The target is a spore coat protein from Paenibacillus, possibly a single domain of it.

Target sequence: MNASQMQPLTAKELEYISDSVSNEEMLLKLTAAALAVSQNPNIQNVIQSQLGTHEQHINQLIQAMQQHQALAPTQAH

Starting nanobody, numbered sequentially rather than by an antibody scheme: QVQLVESGGGLVQPGRSLRLSCAASGYTGIILYAAWYRQAPGKQRELVASIINDGSTYYADSVKGRFTISRDNGKNTVYLQMNSLKPEDTAVYYCNVGAREYWGQGTQVTVSS

Folding the sequences together gives this model.
Amino acid sequence: MNASQMQPLTAKELEYISDSVSNEEMLLKLTAAALAVSQNPNIQNVIQSQLGTHEQHINQLIQAMQQHQALAPTQAH
Amino acid sequence: QVQLVESGGGLVQPGRSLRLSCAASGYTGIILYAAWYRQAPGKQRELVASIINDGSTYYADSVKGRFTISRDNGKNTVYLQMNSLKPEDTAVYYCNVGAREYWGQGTQVTVSS
Repeated sequence: MNASQMQPLTAKELEYISDSVSNEEMLLKLTAAALAVSQNPNIQNVIQSQLGTHEQHINQLIQAMQQHQALAPTQAH
Repeated sequence: QVQLVESGGGLVQPGRSLRLSCAASGYTGIILYAAWYRQAPGKQRELVASIINDGSTYYADSVKGRFTISRDNGKNTVYLQMNSLKPEDTAVYYCNVGAREYWGQGTQVTVSS
């Protein structure tokens, strides 16, 4: 029943989600780099927590796109 | 319930190689960050290598050029190839994925003549 009640993402929604994934991937990369050079254990703990948050956000965004991809047939481009 | 299982450690002579593996099970979602840490007796745990989902890697200066972190595409397995091992590489090696609370039990690597 989800296909008839859940519509494919609009072009604008796809753009926003794609931009959000790109931003989170950049933050994941920067946060991983910051963790790698940190030598203070208390700062490392904070950076590690922030790294986990970016990973969670990316997974949530990808899951949202995957749910809508399953509802929308592949279109010719 | 996430479980991480490290393997591949052992006692080896200097100059030899080992390959560590870390198999993750029970993880929901995509693993976007993975790392290997090590801890020698009486020392703090230190980051050895990390990898993120776009293939970007980091290596500690002490292991650059000798160690390679990798992961299997589509699998929840992370590897550490350790070449040209030195006595100072002796430690328990730990796998870490995603959030801090997902850690393996460790695998001992001992490099001794």

All structures and binding outcomes here come from computation, and none from experiment.

## Variant 1: position 98

Swapping the binder's glycine 98 to lysine, in CDR3, probably makes no difference to binding. Like glycine, lysine only grazes the target's Glu55, so the opposite charges form no salt bridge. Elsewhere, the binder's Ala99 backbone replaces Tyr27 as a hydrogen-bond partner of Glu55, and its Tyr58 trades a hydrogen bond for more packing. The starting design remains the incumbent.

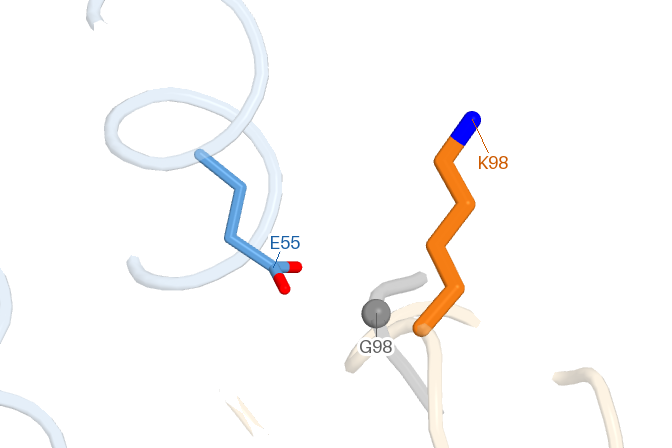
Glycine 98 to lysine beside the target's Glu55, with the old side chain in gray, the new one in orange and target residues in blue. These views use one predicted model apiece and draw its polar contacts as dashes; the text follows the consensus of the predictions, so the two can differ.

## Variant 2: positions 27, 30 and 32

This variant changes tyrosine 27 to histidine, isoleucine 30 to histidine and leucine 32 to lysine, all in CDR1, and its predicted binding is weaker than the incumbent's. His27 loses the hydrogen bond to the target's Glu55, His30 gives up packing on Ile62, and Lys32 no longer touches Leu28. Reduced nonpolar contact may be the cost, though no single swap can be blamed. None is kept.

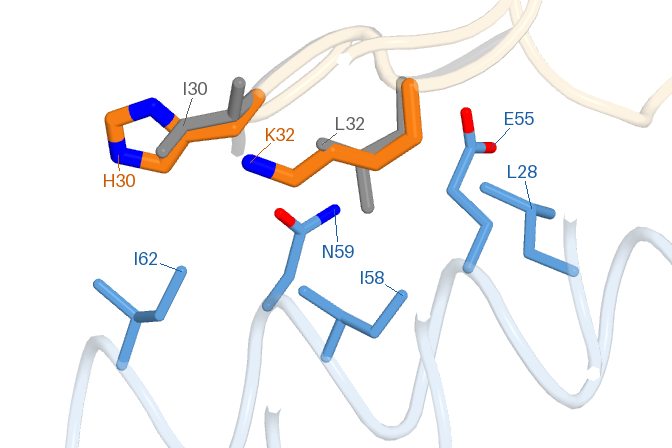
Leucine 32 to lysine and isoleucine 30 to histidine, with the target's Leu28, Glu55, Ile58, Asn59 and Ile62.

## Variant 3: position 100

With arginine 100 to asparagine, in CDR3, the binder's modelled hold on the target is essentially unchanged. Arginine only brushes the target's Gln48 and asparagine finds no lasting contact, so there appears to be little to lose. The incumbent stays.

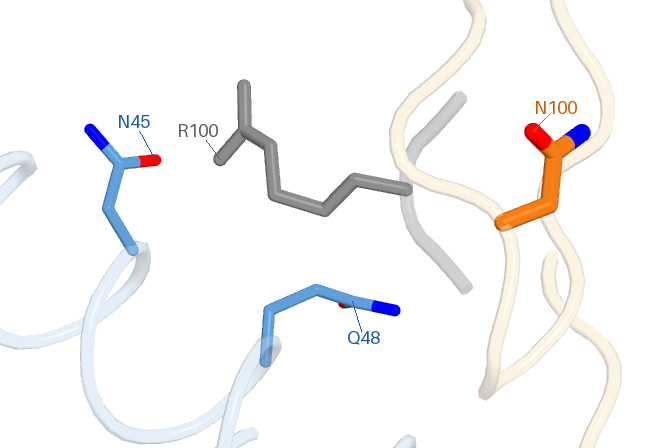
Arginine 100 to asparagine near the target's Asn45 and Gln48.

## Variant 4: positions 32, 33 and 100

When leucine 32 to tyrosine, tyrosine 33 to isoleucine and arginine 100 to serine are introduced together, predicted binding declines sharply. In the incumbent, Leu32 rests on the target's Leu28, Glu55 and Ile58, Tyr33 rests on Ala32 and Leu51, and both hydrogen-bond to Glu55 through the backbone. Disturbing this pair is a plausible cause, but the variant cannot be placed reliably on the target, so its contacts are unknown. It is dropped.

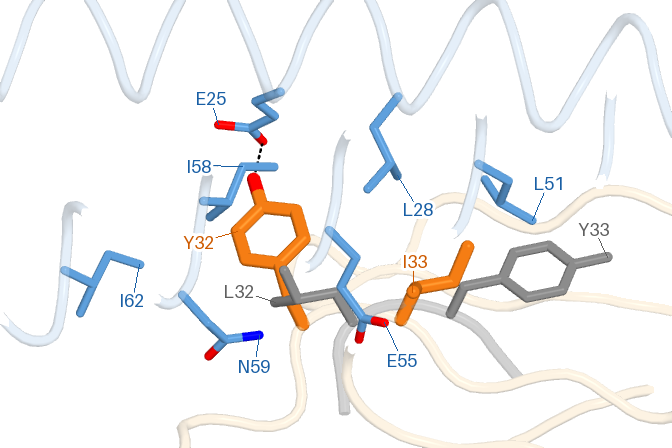
Leucine 32 to tyrosine and tyrosine 33 to isoleucine, with target residues including Leu28, Leu51, Glu55 and Ile58.

## Variant 5: position 58

For the tyrosine 58 to phenylalanine variant, the interface is predicted to bind better. In CDR2, tyrosine packs on the target's Ala36 and hydrogen-bonds to its backbone. Phenylalanine gives up that bond and lies across Ala32, Ala33 and Ala36. These alanines offer a flat, nonpolar helix face, which may reward close packing more than a bond from a hydroxyl. This variant becomes the incumbent.

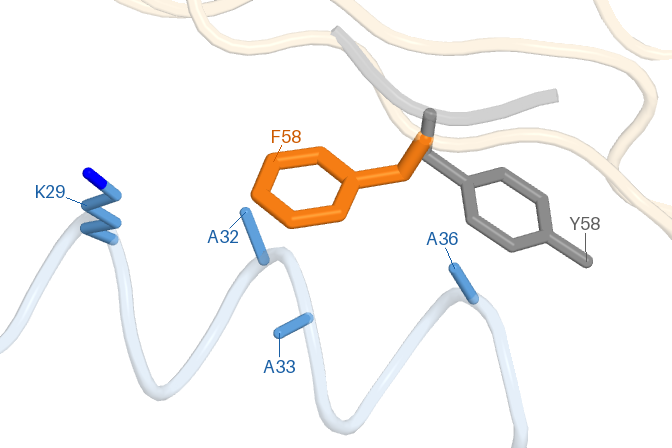
Tyrosine 58 to phenylalanine, with the target's Lys29, Ala32, Ala33 and Ala36.

## Variant 6: position 100

Arginine 100 to asparagine, now alongside the binder's Phe58, probably leaves binding where it is. Arginine has no persistent contact in this incumbent, while asparagine settles against the target's Gln48. That added touch seems too small to matter, and the swap is not adopted.

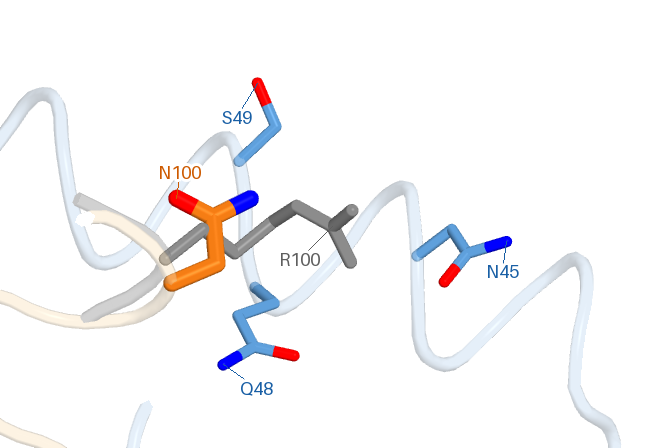
Arginine 100 to asparagine, with the target's Asn45, Gln48 and Ser49.

## Variant 7: positions 32 and 54

Here leucine 32 to arginine is paired with aspartate 54 to glutamate, and computed binding is far weaker than the incumbent's. Arg32 keeps leucine's contacts with the target's Glu55 and Ile58 and adds a hydrogen bond to Asn59. In CDR2, Glu54 has aspartate's charge but loses the salt bridge to the target's Lys29, perhaps because it is longer. The binder's Ser56 also lets go of Lys29. Either swap could be responsible, and both are discarded.

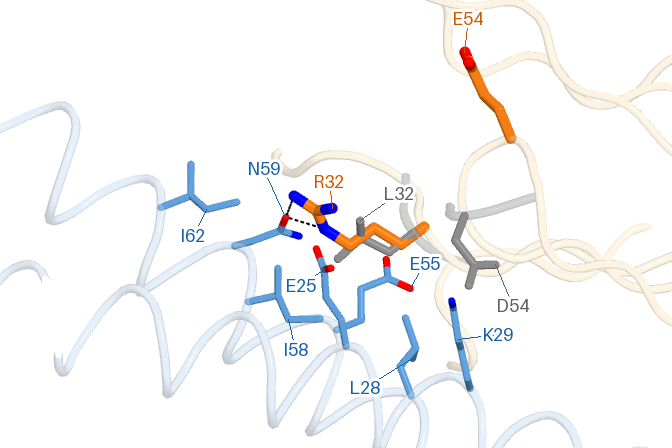
Leucine 32 to arginine and aspartate 54 to glutamate, with target residues including Lys29, Glu55, Ile58 and Asn59.

## Variant 8: position 32

With leucine 32 to tryptophan, the binder's predicted hold loosens. Tryptophan retains the contacts with the target's Glu55 and Ile58, reaches Glu25 and Ile62, and hydrogen-bonds to Asn59. These gains do not explain the decline, although the bulky ring may fit less comfortably than leucine. The incumbent keeps Leu32.

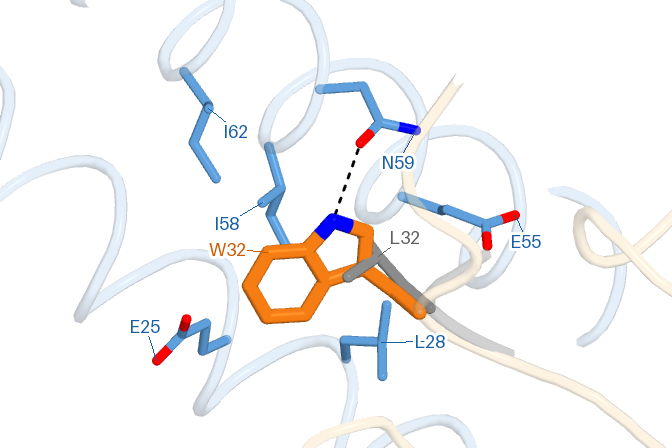
Leucine 32 to tryptophan, with the target's Glu25, Leu28, Glu55, Ile58, Asn59 and Ile62.

## Variant 9: positions 33 and 98

When tyrosine 33 to tryptophan and glycine 98 to lysine enter the incumbent, modelled binding improves. Trp33 keeps tyrosine's packing on the target's Ala32 and Leu51 and extends it to Leu35 and Glu55, while Lys98 still only skims Glu55. The gain comes despite lost backbone hydrogen bonds from binder positions 30, 32 and 33, and lost packing on the target's Ile62.

Since Lys98 alone was neutral earlier, fuller coverage of the nonpolar patch by tryptophan is the likelier cause, though that swap is not tested alone. Both are carried forward.

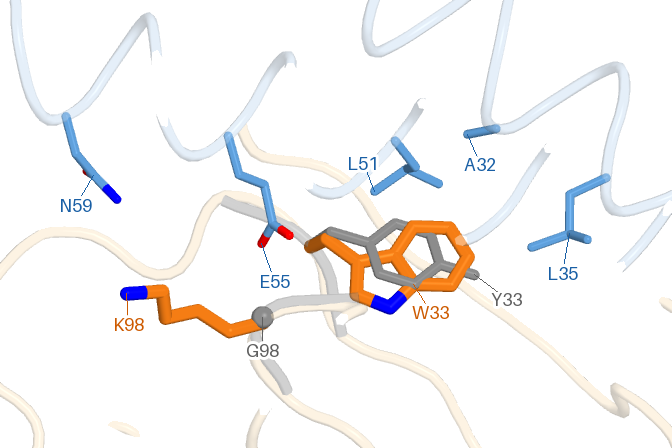
Tyrosine 33 to tryptophan and glycine 98 to lysine, with the target's Ala32, Leu35, Leu51, Glu55 and Asn59.

## Variant 10: positions 30 and 56

For the variant with isoleucine 30 to threonine and serine 56 to alanine, the interface is expected to bind no differently. Neither residue at position 30 stays in touch with the target. Alanine lacks serine's hydroxyl and loses the hydrogen bond to the target's Lys29, which suggests that this bond is dispensable. The incumbent is unchanged.

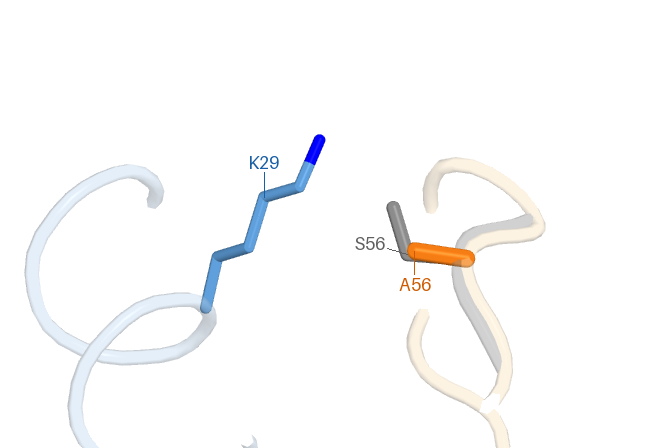
Serine 56 to alanine beside the target's Lys29.

## Variant 11: positions 32 and 56

Leucine 32 to histidine with serine 56 to tyrosine probably impairs binding severely. The swaps put a polar ring where leucine packs on the target's Glu55 and Ile58, and a large ring where serine bonds to Lys29. No trustworthy bound arrangement emerges to show which matters. Neither is retained.

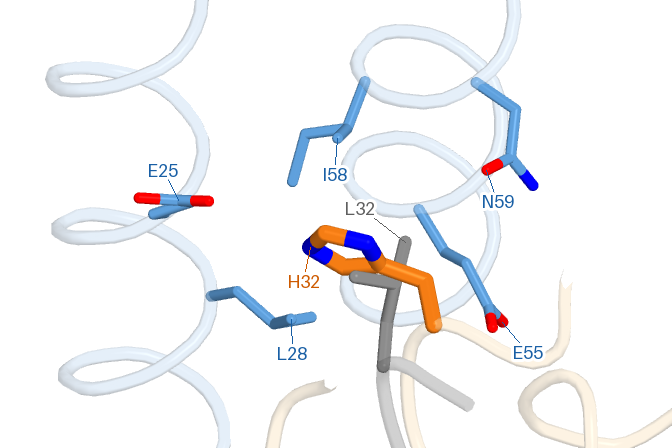
Leucine 32 to histidine, with the target's Glu25, Leu28, Glu55, Ile58 and Asn59.

## Variant 12: positions 32 and 100

Leucine 32 to tryptophan and arginine 100 to histidine are assessed together, and predicted binding is much weaker than the incumbent's. Trp32 makes the same broad contacts as before. In this incumbent, Arg100 packs on the target's Ser49 and Gly52 and hydrogen-bonds to Thr53 and Gln56, whereas histidine makes only glancing contact. The binder's Ala99 also loses its backbone bond to Glu55. This CDR3 loosening may add to tryptophan's earlier cost, and the variant is set aside.

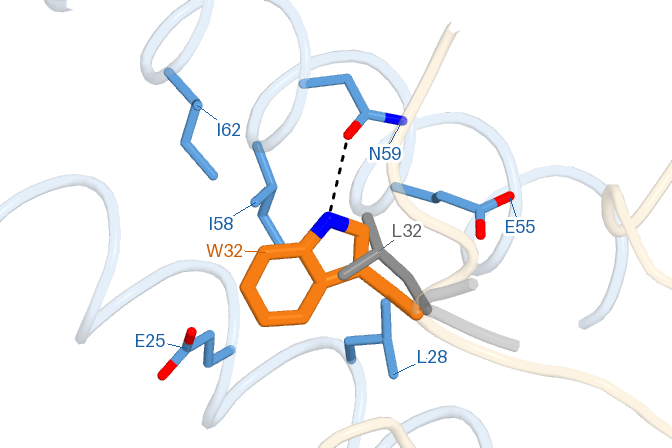
Leucine 32 to tryptophan among target residues including Glu25, Glu55, Ile58, Asn59 and Ile62.

## Variant 13: positions 32 and 33

With leucine 32 to histidine and tryptophan 33 to tyrosine, the computed hold on the target loosens greatly. His32 keeps the target's Ile58 and bonds to Asn59 but stops packing on Glu55. Tyr33 regains its backbone bond to Glu55 but leaves Leu35. Hydrogen bonds seem a poor substitute for packing here, though the two effects cannot be separated. The incumbent stands.

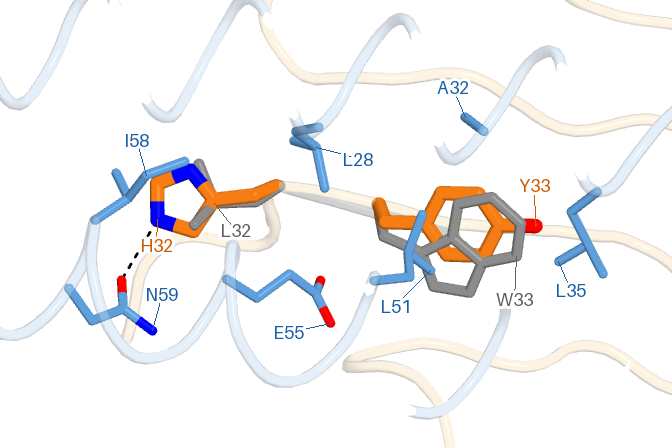
Tryptophan 33 to tyrosine and leucine 32 to histidine, with target residues including Leu35, Leu51, Glu55, Ile58 and Asn59.

## Variant 14: position 32

When leucine 32 to arginine is introduced alone, predicted binding falls steeply. Arginine still packs on the target's Glu55 and Ile58 and adds a hydrogen bond to Asn59, and the binder's Trp33 gains a backbone bond to Glu55. The contacts alone do not account for the drop. Arginine forms no salt bridge with Glu55, so it may pay for placing a charge near the nonpolar Ile58. Leucine stays, and this result means that Glu54 need not have caused the loss in variant 7.

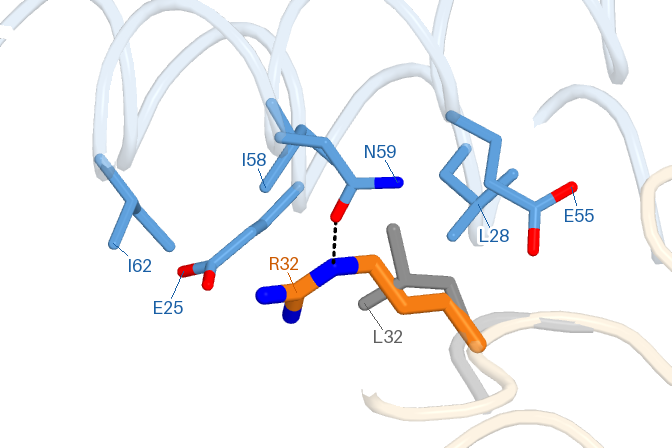
Leucine 32 to arginine, with target residues including Leu28, Glu55, Ile58 and Asn59.

## Variant 15: positions 30, 58 and 100

For the variant combining isoleucine 30 to valine, phenylalanine 58 to asparagine and arginine 100 to asparagine, the modelled interface binds better. Position 30 remains out of steady contact, and Asn58 keeps the target's Ala33 and Ala36 but not Ala32. Asn100 still packs on Ser49 and Gly52, exchanging arginine's hydrogen bonds to Thr53 and Gln56 for one to the Ser49 backbone.

The binder's framework Gln44 also meets the target's Pro41, while its Ser56 releases Lys29. The contacts single out no cause, and Asn100 alone was neutral in earlier backgrounds. All three swaps pass into the new incumbent.

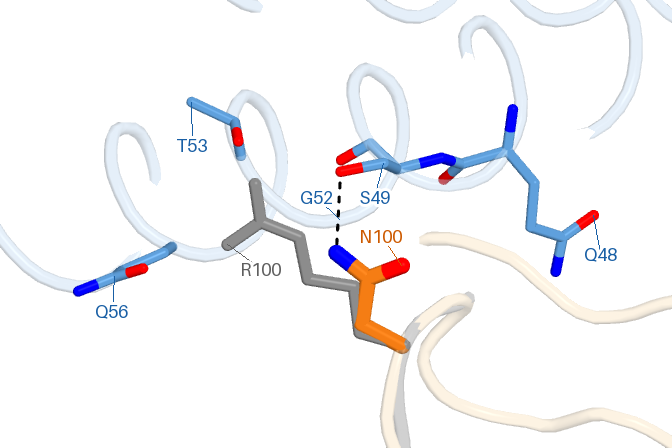
Arginine 100 to asparagine, with the target's Gln48, Ser49, Gly52, Thr53 and Gln56.

## Variant 16: positions 33 and 52

Tryptophan 33 to asparagine with isoleucine 52 to methionine probably weakens binding drastically. Small, polar asparagine is unlikely to cover the target's Ala32, Leu35 and Leu51 as tryptophan does, and flexible methionine replaces a CDR2 side chain seated on Leu28 and Lys29. The variant yields no dependable model of the complex, so the cause remains uncertain. It is not kept.

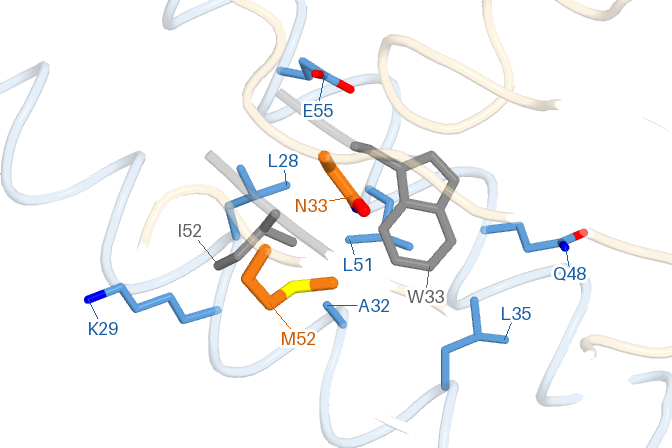
Tryptophan 33 to asparagine and isoleucine 52 to methionine, with target residues including Leu28, Lys29, Ala32, Leu35 and Leu51.

## What the target wants

The best design overall is variant 15, which differs from the start by Val30, Trp33, Asn58, Lys98 and Asn100. It is predicted to bind far better than the start, with a confidently modelled interface.

Final sequence: QVQLVESGGGLVQPGRSLRLSCAASGYTGVILWAAWYRQAPGKQRELVASIINDGSTNYADSVKGRFTISRDNGKNTVYLQMNSLKPEDTAVYYCNVKANEYWGQGTQVTVSS

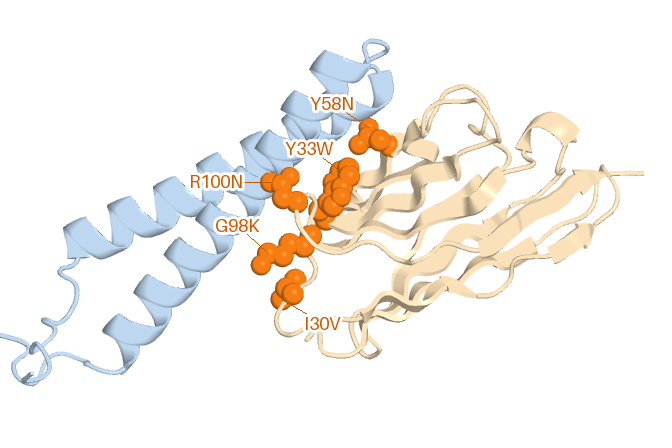
The whole final complex, with the target in pale blue, the binder in pale orange and the side chains that differ from the start as orange spheres.

On this helical site, the predictions favor a compact, nonpolar leucine at binder position 32, against the target's Glu55 and Ile58. Beside it they favor a large aromatic at 33, preferably tryptophan, over Ala32, Leu35 and Leu51. In CDR2, they support keeping Ile52 on the target's Leu28 and Lys29, and Asp54 paired with Lys29, although neither was changed alone. Position 58 lies on the target's Ala33 and Ala36, where phenylalanine outperforms tyrosine and asparagine works in combination.

The binder's Tyr37, Asn96 and Ala99 backbone hydrogen-bond to the target's Gln48, and its Leu47 packs on Leu35 and Ala36. These positions are untested. Position 100 accepts arginine or asparagine against the target's Ser49 and Gly52, while positions 30 and 98 appear tolerant and Ser56 can give way to alanine.

The predictions argue most firmly against bulky or charged side chains at binder position 32, where every variant carrying a replacement fares worse, even with an extra hydrogen bond to the target's Asn59. More tentatively, they argue against giving up the aromatic ring at 33.